Client: The target is the plasmid mobilization relaxosome protein MobC from an unclassified Pedobacter: MMKKKTNRTRIVGMRFTQDEFDKLNKQFKKTTCLKLSEYLRRLIFDKPVVTTYRNQSMDDFMAGMILLKAELNSIGNNFNQLVKKVNTYKDDRTISGLLAGYELDRRKLVRQVESIYSFIEKNAALW

The starting design is a 63-residue minibinder: MKTKEEIIEEIEKYLKIYRRALRALNTPSKDFDSPKEQFEEAKRKVREILKELEELDEKLKKN

Computed backbone of the complex, before any changes:
């Protein structure tokens, strides 16, 4: 259905302090509105304002991924160290002692990959 | 009782999967321009890796 053309013929002037304008402009720049006047009209007439929430959500996703990858790297380092220890020691008692740590690290790896999947799935739903 | 060599072999299987998981997370898709496509590709790769991990873990529990 074609949209009806409208002309805006009335002008209303407003003055803001610098602090008020900085706050307004900061909020405006978070939206998909191209012009401040468009943003103000949407606020005044209680119309939906689409934010750049997708961009903020991507920043939050990347921050969370850094933390999850750091833990994954830690688990991988533990496995590498475990291989070195098992190769170094010949004593069965010492090697058997390493098995408890191996079991713990194995379960951590599974849980960490599960956590990463759940994190991606949660953030994919925002898009 | 598992031998030293059997233990190392098991750890190497988990290390191989770990390296694939790390690669899947560290390789931004140069073929994709949007965050949505990047999320879906990452989700698909990690899901495959999780499935492989669960299968390996299940096999080792039966021992």

What does the site look like?

Consultant: It is a long, mostly helical surface, rich in hydrophobic side chains. The binder's first helix lies along target residues such as M65, L72, F79 and V86. After a loop, its second helix runs back past the target's W127, I120, V113 and R106. All the structures and effects I describe are computed predictions, judged at the interface, rather than measurements.

Client: Is the binder swap Y18→S affinity-enhancing, affinity-reducing or neutral?

Consultant: Affinity-reducing, by prediction. In the first helix, Y18 rests against the target's L72, N73 and G76 and hydrogen-bonds to N73. Serine, probably too short to span that gap, touches only the target's L109.

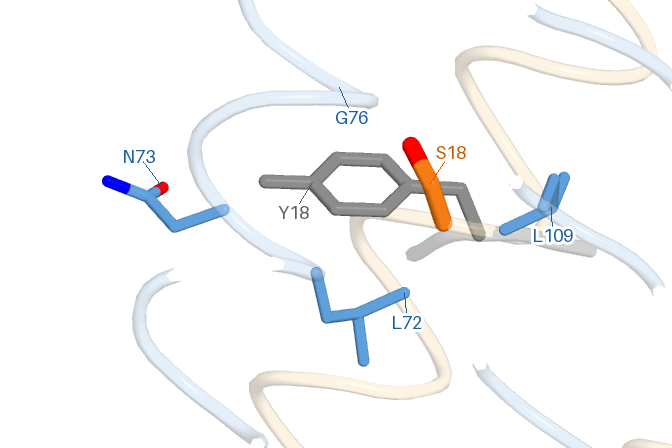
Y18→S beside target L72, N73, G76 and L109, with the old side chain gray, the new one orange and target residues blue. Only one of the repeated predictions is pictured each time, with dashes for its possible hydrogen bonds; the text counts only contacts that most of the models share.

Client: Does K43→A make the binder less sticky?

Consultant: Yes, far less sticky in the model. K43, in the second helix, lies against the target's Y117, I120 and E121. The mutant cannot be placed reliably, but alanine presumably lacks the reach for those contacts.

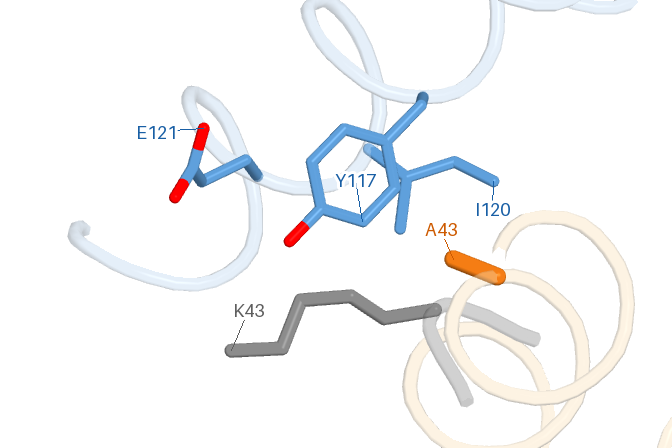
K43→A, overlaid on the earlier pose, with target Y117, I120 and E121.

Client: Assess whether D57→Q damages binding.

Consultant: It does; predicted binding suffers badly. D57, late in the second helix, forms a salt bridge with the target's R106. No dependable complex emerges with glutamine, so the lost negative charge is a likely but unconfirmed cause.

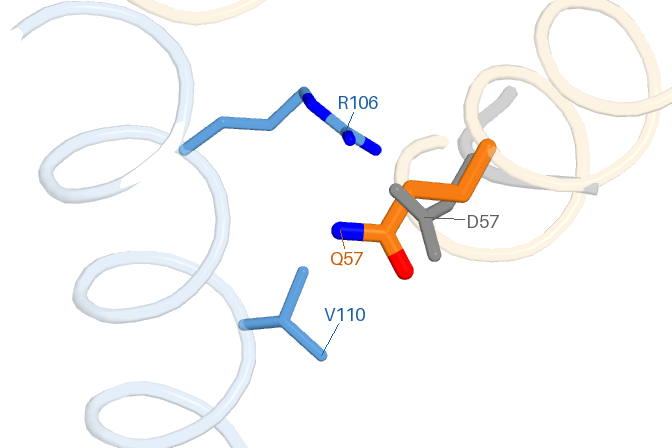
D57→Q, overlaid on the earlier pose, with target R106 and V110.

Client: Does the Y18→W mutant bind more tightly or more loosely than the start?

Consultant: Much more loosely, the model suggests, and its position is uncertain. The larger ring may not fit where tyrosine meets the target's L72 and G76, and it lacks tyrosine's hydroxyl.

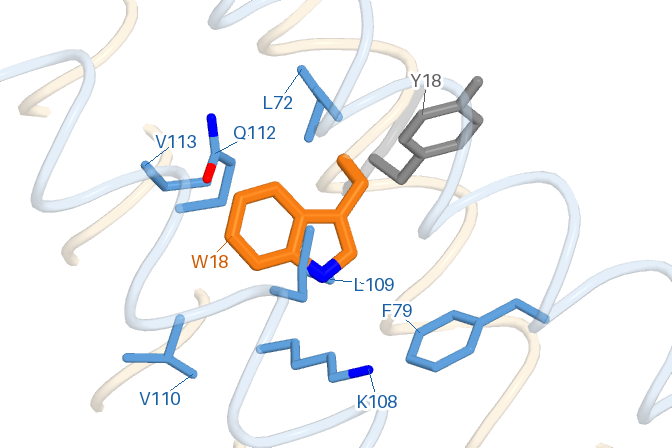
Y18→W, overlaid on the earlier pose, with target residues including L72, F79 and L109.

Client: Up, down or flat: how does A21→R affect binding?

Consultant: Sharply down, as modelled. A21, in the first helix, only grazes the target's L72. A long, charged arginine may be hard to accommodate there, though there is no trustworthy structure to show it.

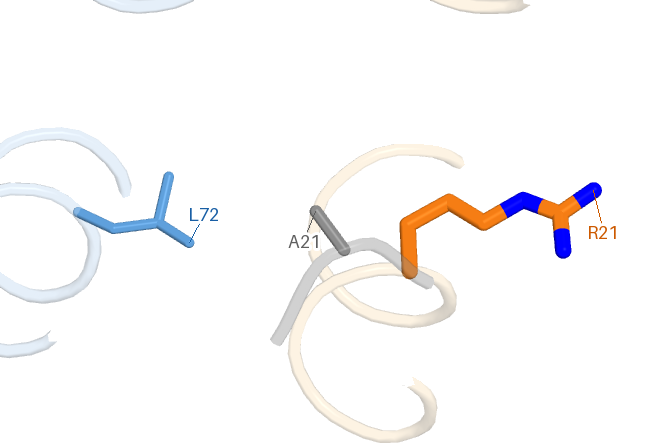
A21→R, overlaid on the earlier pose, with target L72.

Client: How would you categorise K43→M?

Consultant: As strongly affinity-reducing in the prediction, with no convincing bound arrangement. Methionine is long yet fails like alanine, so reach alone seems insufficient. Lysine's positive charge near the target's E121 may matter too.

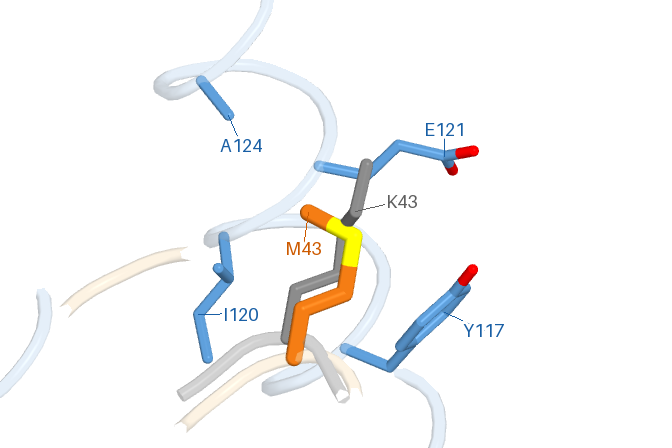
K43→M with target Y117, I120, E121 and A124.

Client: With P28→L, does the binder become less sticky?

Consultant: No, it is predicted to become stickier. P28, near the end of the first helix, has no consistent contact, whereas leucine reaches the target's M65 and I120. Covering that hydrophobic patch probably helps, as may removing a proline from a helix. The binder's F39 also trades target M58 and F61 for I120. This is now the best design so far.

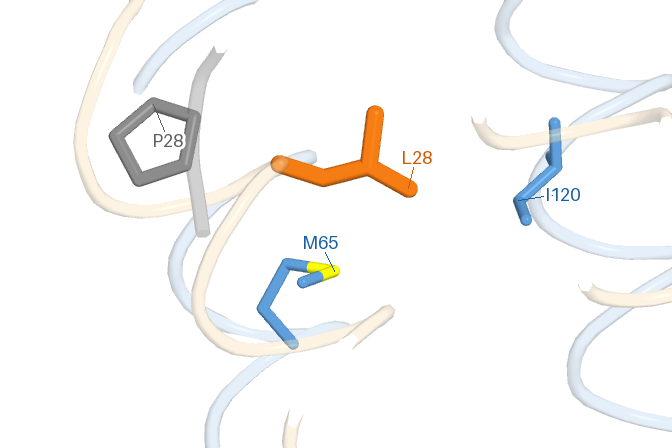
P28→L with target M65 and I120, the old binder overlaid on the new pose.

Client: Does A21→E damage that design's binding?

Consultant: It does; computed binding suffers severely. A21 now sits against the target's L72, and the glutamate mutant has no reliable placement. Since both charges fare badly, this spot probably needs something small or nonpolar.

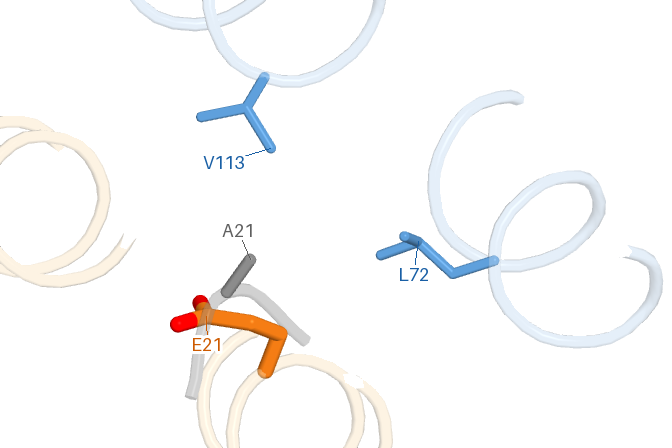
A21→E with target L72 and V113.

Client: Is binding tighter or looser with D33→E?

Consultant: Neither; it is expected to bind about as well. Neither acid holds a steady contact from this loop position, so the extra length appears to add nothing. D33 stays.

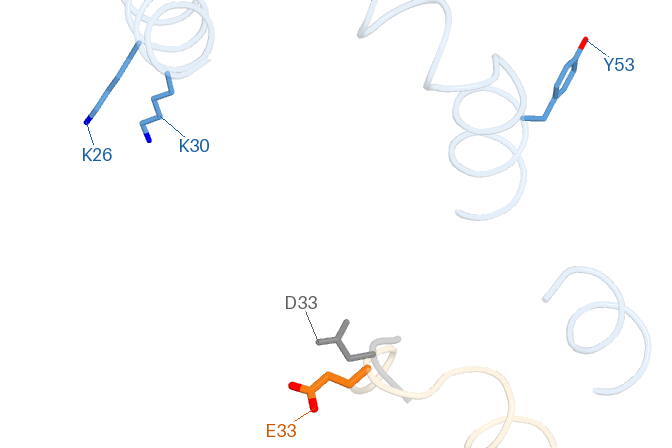
D33→E with target K26, K30 and Y53.

Client: Up, down or flat for S34→P?

Consultant: Up, by prediction. The loop serine merely brushes the target's W127, while proline rests on its F61. The binder's D33 gains a salt bridge to target R54, and its F39 exchanges target I120 for F61 and N123. Proline may stiffen the loop in a useful shape. The swap is carried forward.

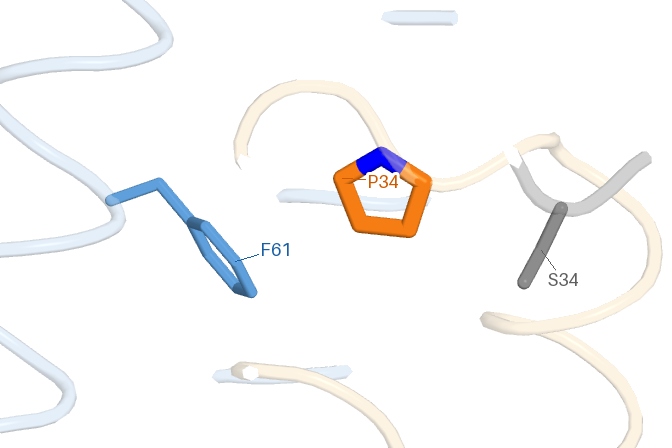
S34→P with target F61, the old binder overlaid on the new pose.

Client: Categorise F39→I: enhancing, reducing or neutral?

Consultant: It reduces predicted affinity. Early in the second helix, F39 touches the target's F61, N123, A124 and W127. Isoleucine keeps only the last two, suggesting that it takes the broad ring to span this patch.

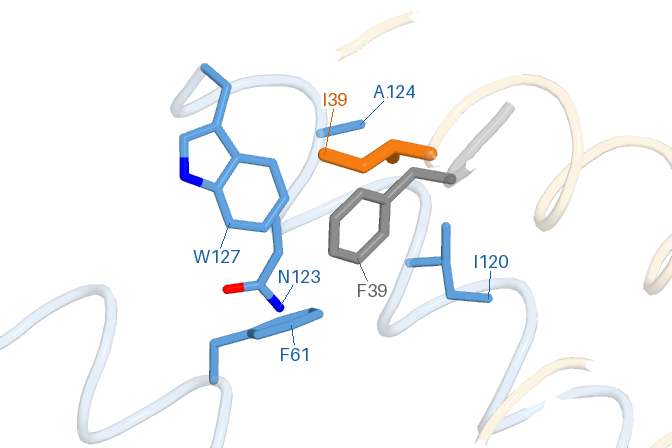
F39→I with target F61, I120, N123, A124 and W127.

Client: Is the F32→V mutant less sticky?

Consultant: No, about equally sticky in the model. The loop's F32 leans on the target's M62, while valine just skims M58. That ring contact seems dispensable, but with no gain, F32 remains.

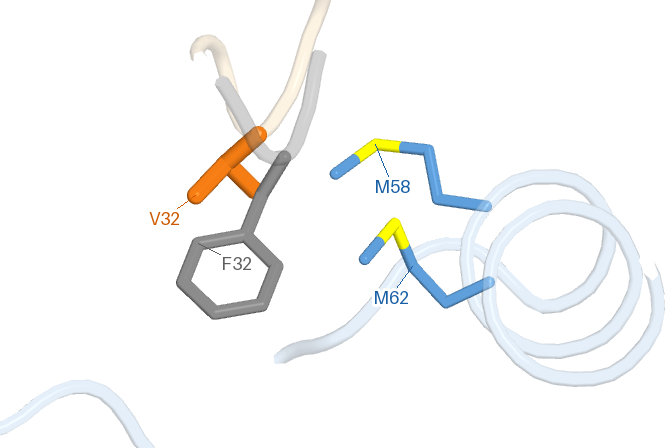
F32→V with target M58 and M62.

Client: Assess whether L22→V harms binding.

Consultant: It doesn't; predicted binding is stable. Both side chains reach the target's L72 from the first helix, so the smaller one apparently suffices. The best design so far keeps L22.

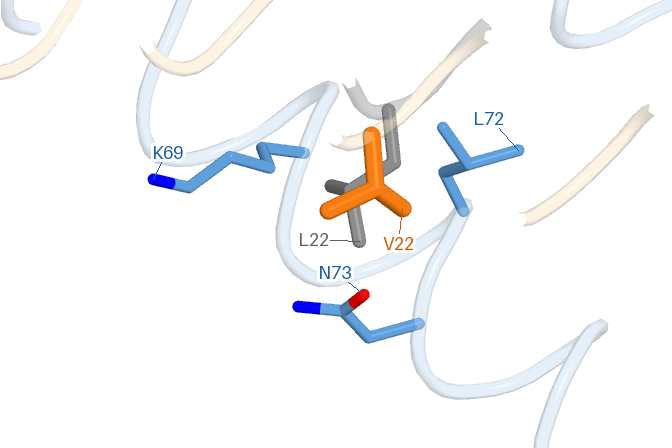
L22→V with target K69, L72 and N73.

Client: Does K4→N tighten or loosen binding?

Consultant: Neither, to judge by the prediction. At the start of the first helix, K4 hydrogen-bonds to the backbone of target V86, N87 and Y89. Asparagine loses contact with target N87 and I95 but keeps the other backbone bonds, which may be enough. K4 is retained.

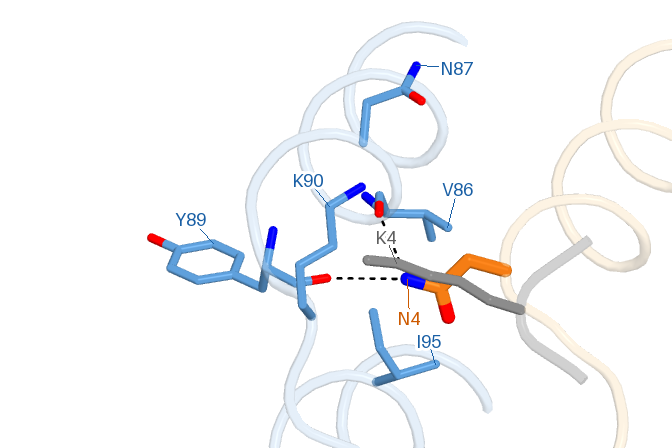
K4→N with target V86, N87, Y89, K90 and I95.

Client: Does L60→V send binding up, down or leave it flat?

Consultant: Up, as computed. Near the end of the second helix, both residues touch the target's R106, so that contact doesn't explain it. However, the binder's D57 regains its salt bridge to target R106, absent in the preceding design, and meets target V110, while the binder's E10 settles against target Y102. The smaller valine may let these groups seat better. This becomes the best design so far.

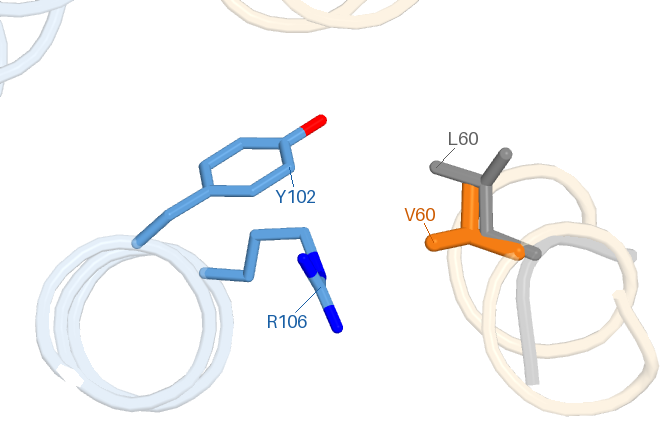
L60→V with target Y102 and R106.

Client: Which category does L25→F fall into?

Consultant: Affinity-reducing, in the model. L25, in the first helix, nestles among the target's M65, L68, K69 and I116. Phenylalanine keeps these and adds F119, but the binder's S29 loses target M65 and K69, and its A42 loses target I120. The ring may wedge neighbouring surfaces apart.

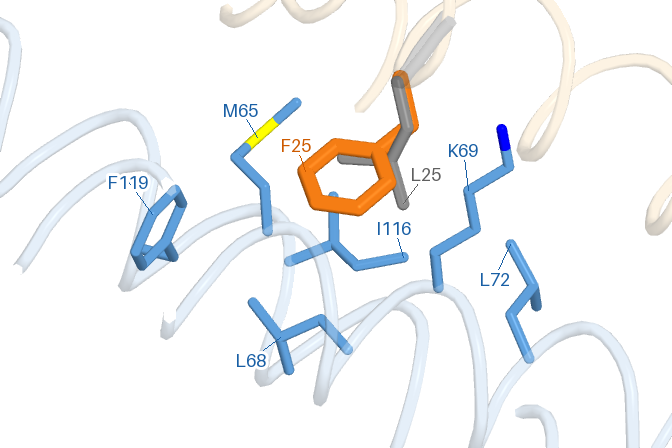
L25→F with target M65, L68, K69, L72, I116 and F119.

Client: Does L15→F make the binder less sticky?

Consultant: Yes, less sticky by prediction. L15, midway along the first helix, contacts the target's F79. Phenylalanine meets target G76 and N80 instead, probably a poor trade for a large hydrophobic partner.

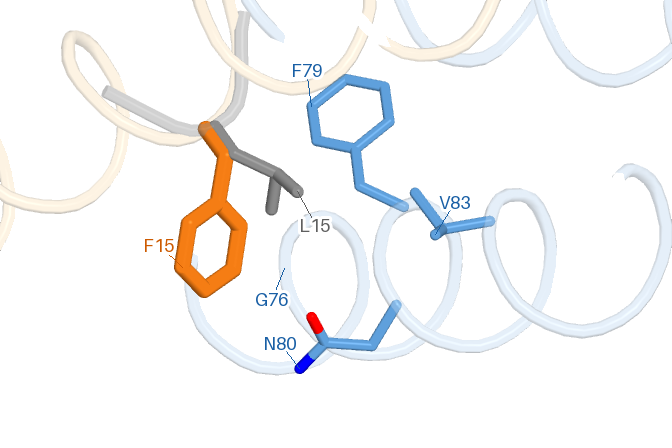
L15→F with target G76, F79, N80 and V83.

Client: Is Y18→Q damaging?

Consultant: It isn't; modelled binding holds roughly steady. Glutamine gives up the target's N73 but hydrogen-bonds to its L72 backbone and touches L72, G76 and L109. It seems to offer the reach serine lacks without tryptophan's bulk. Y18 stays.

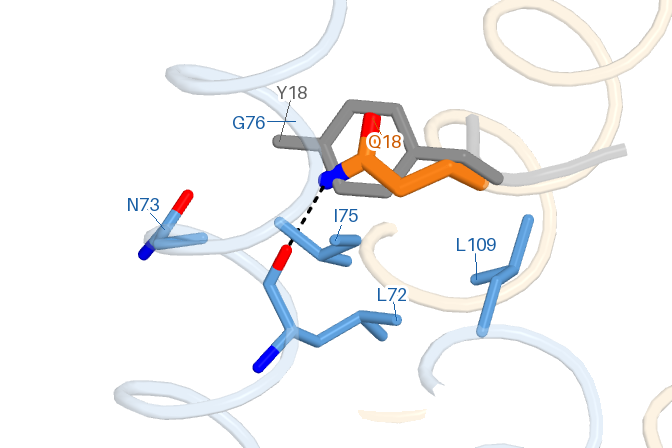
Y18→Q with target L72, N73, I75, G76 and L109.

Client: Does the V60→Q mutant bind more tightly or more loosely than the best design so far?

Consultant: Far more loosely, according to the prediction. Glutamine loses valine's contact with the target's R106, and the distant binder residues K43 and V46 lose target I120. A nonpolar residue here may help seat the whole second helix.

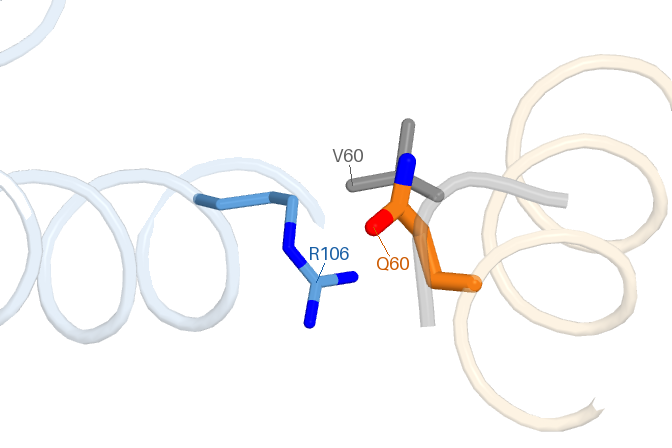
V60→Q with target R106.

Client: Which design ranks highest overall?

Consultant: The one combining P28→L, S34→P and L60→V. It is predicted to bind far better than the start, with a confidently modelled interface. Its sequence is: MKTKEEIIEEIEKYLKIYRRALRALNTLSKDFDPPKEQFEEAKRKVREILKELEELDEKVKKN

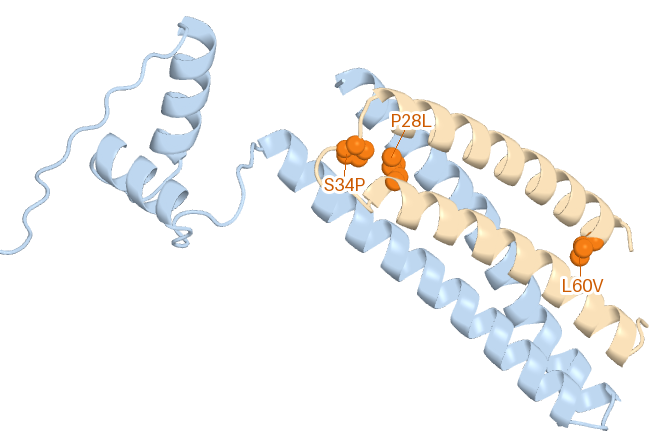
The final complex, with the target pale blue, the binder pale orange and side chains that differ from the start as orange spheres.

Client: What does this target want from a binder?

Consultant: The predictions favor closely fitted hydrophobic side chains along both helices: the binder's L15 on target F79, L25 and L28 around target M65, and aromatic F39 against target F61 and W127. In the binder's loop they favor proline at 34, and at 60 a compact valine.

They also favor keeping the binder's K43 beside target Y117, I120 and E121, and its acidic D57 paired with target R106. Binder position 18 suits a hydrogen-bonding side chain with reach, either tyrosine or glutamine, while 4, 22, 32 and 33 tolerate the swaps tried.

On the binder, the predictions argue against long charged residues at 21, serine or tryptophan at 18, isoleucine at 39, glutamine at 60, and removing the charge at 43 or 57. They also disfavor phenylalanine at 15 and 25, where fit appears to matter more than added hydrophobic bulk.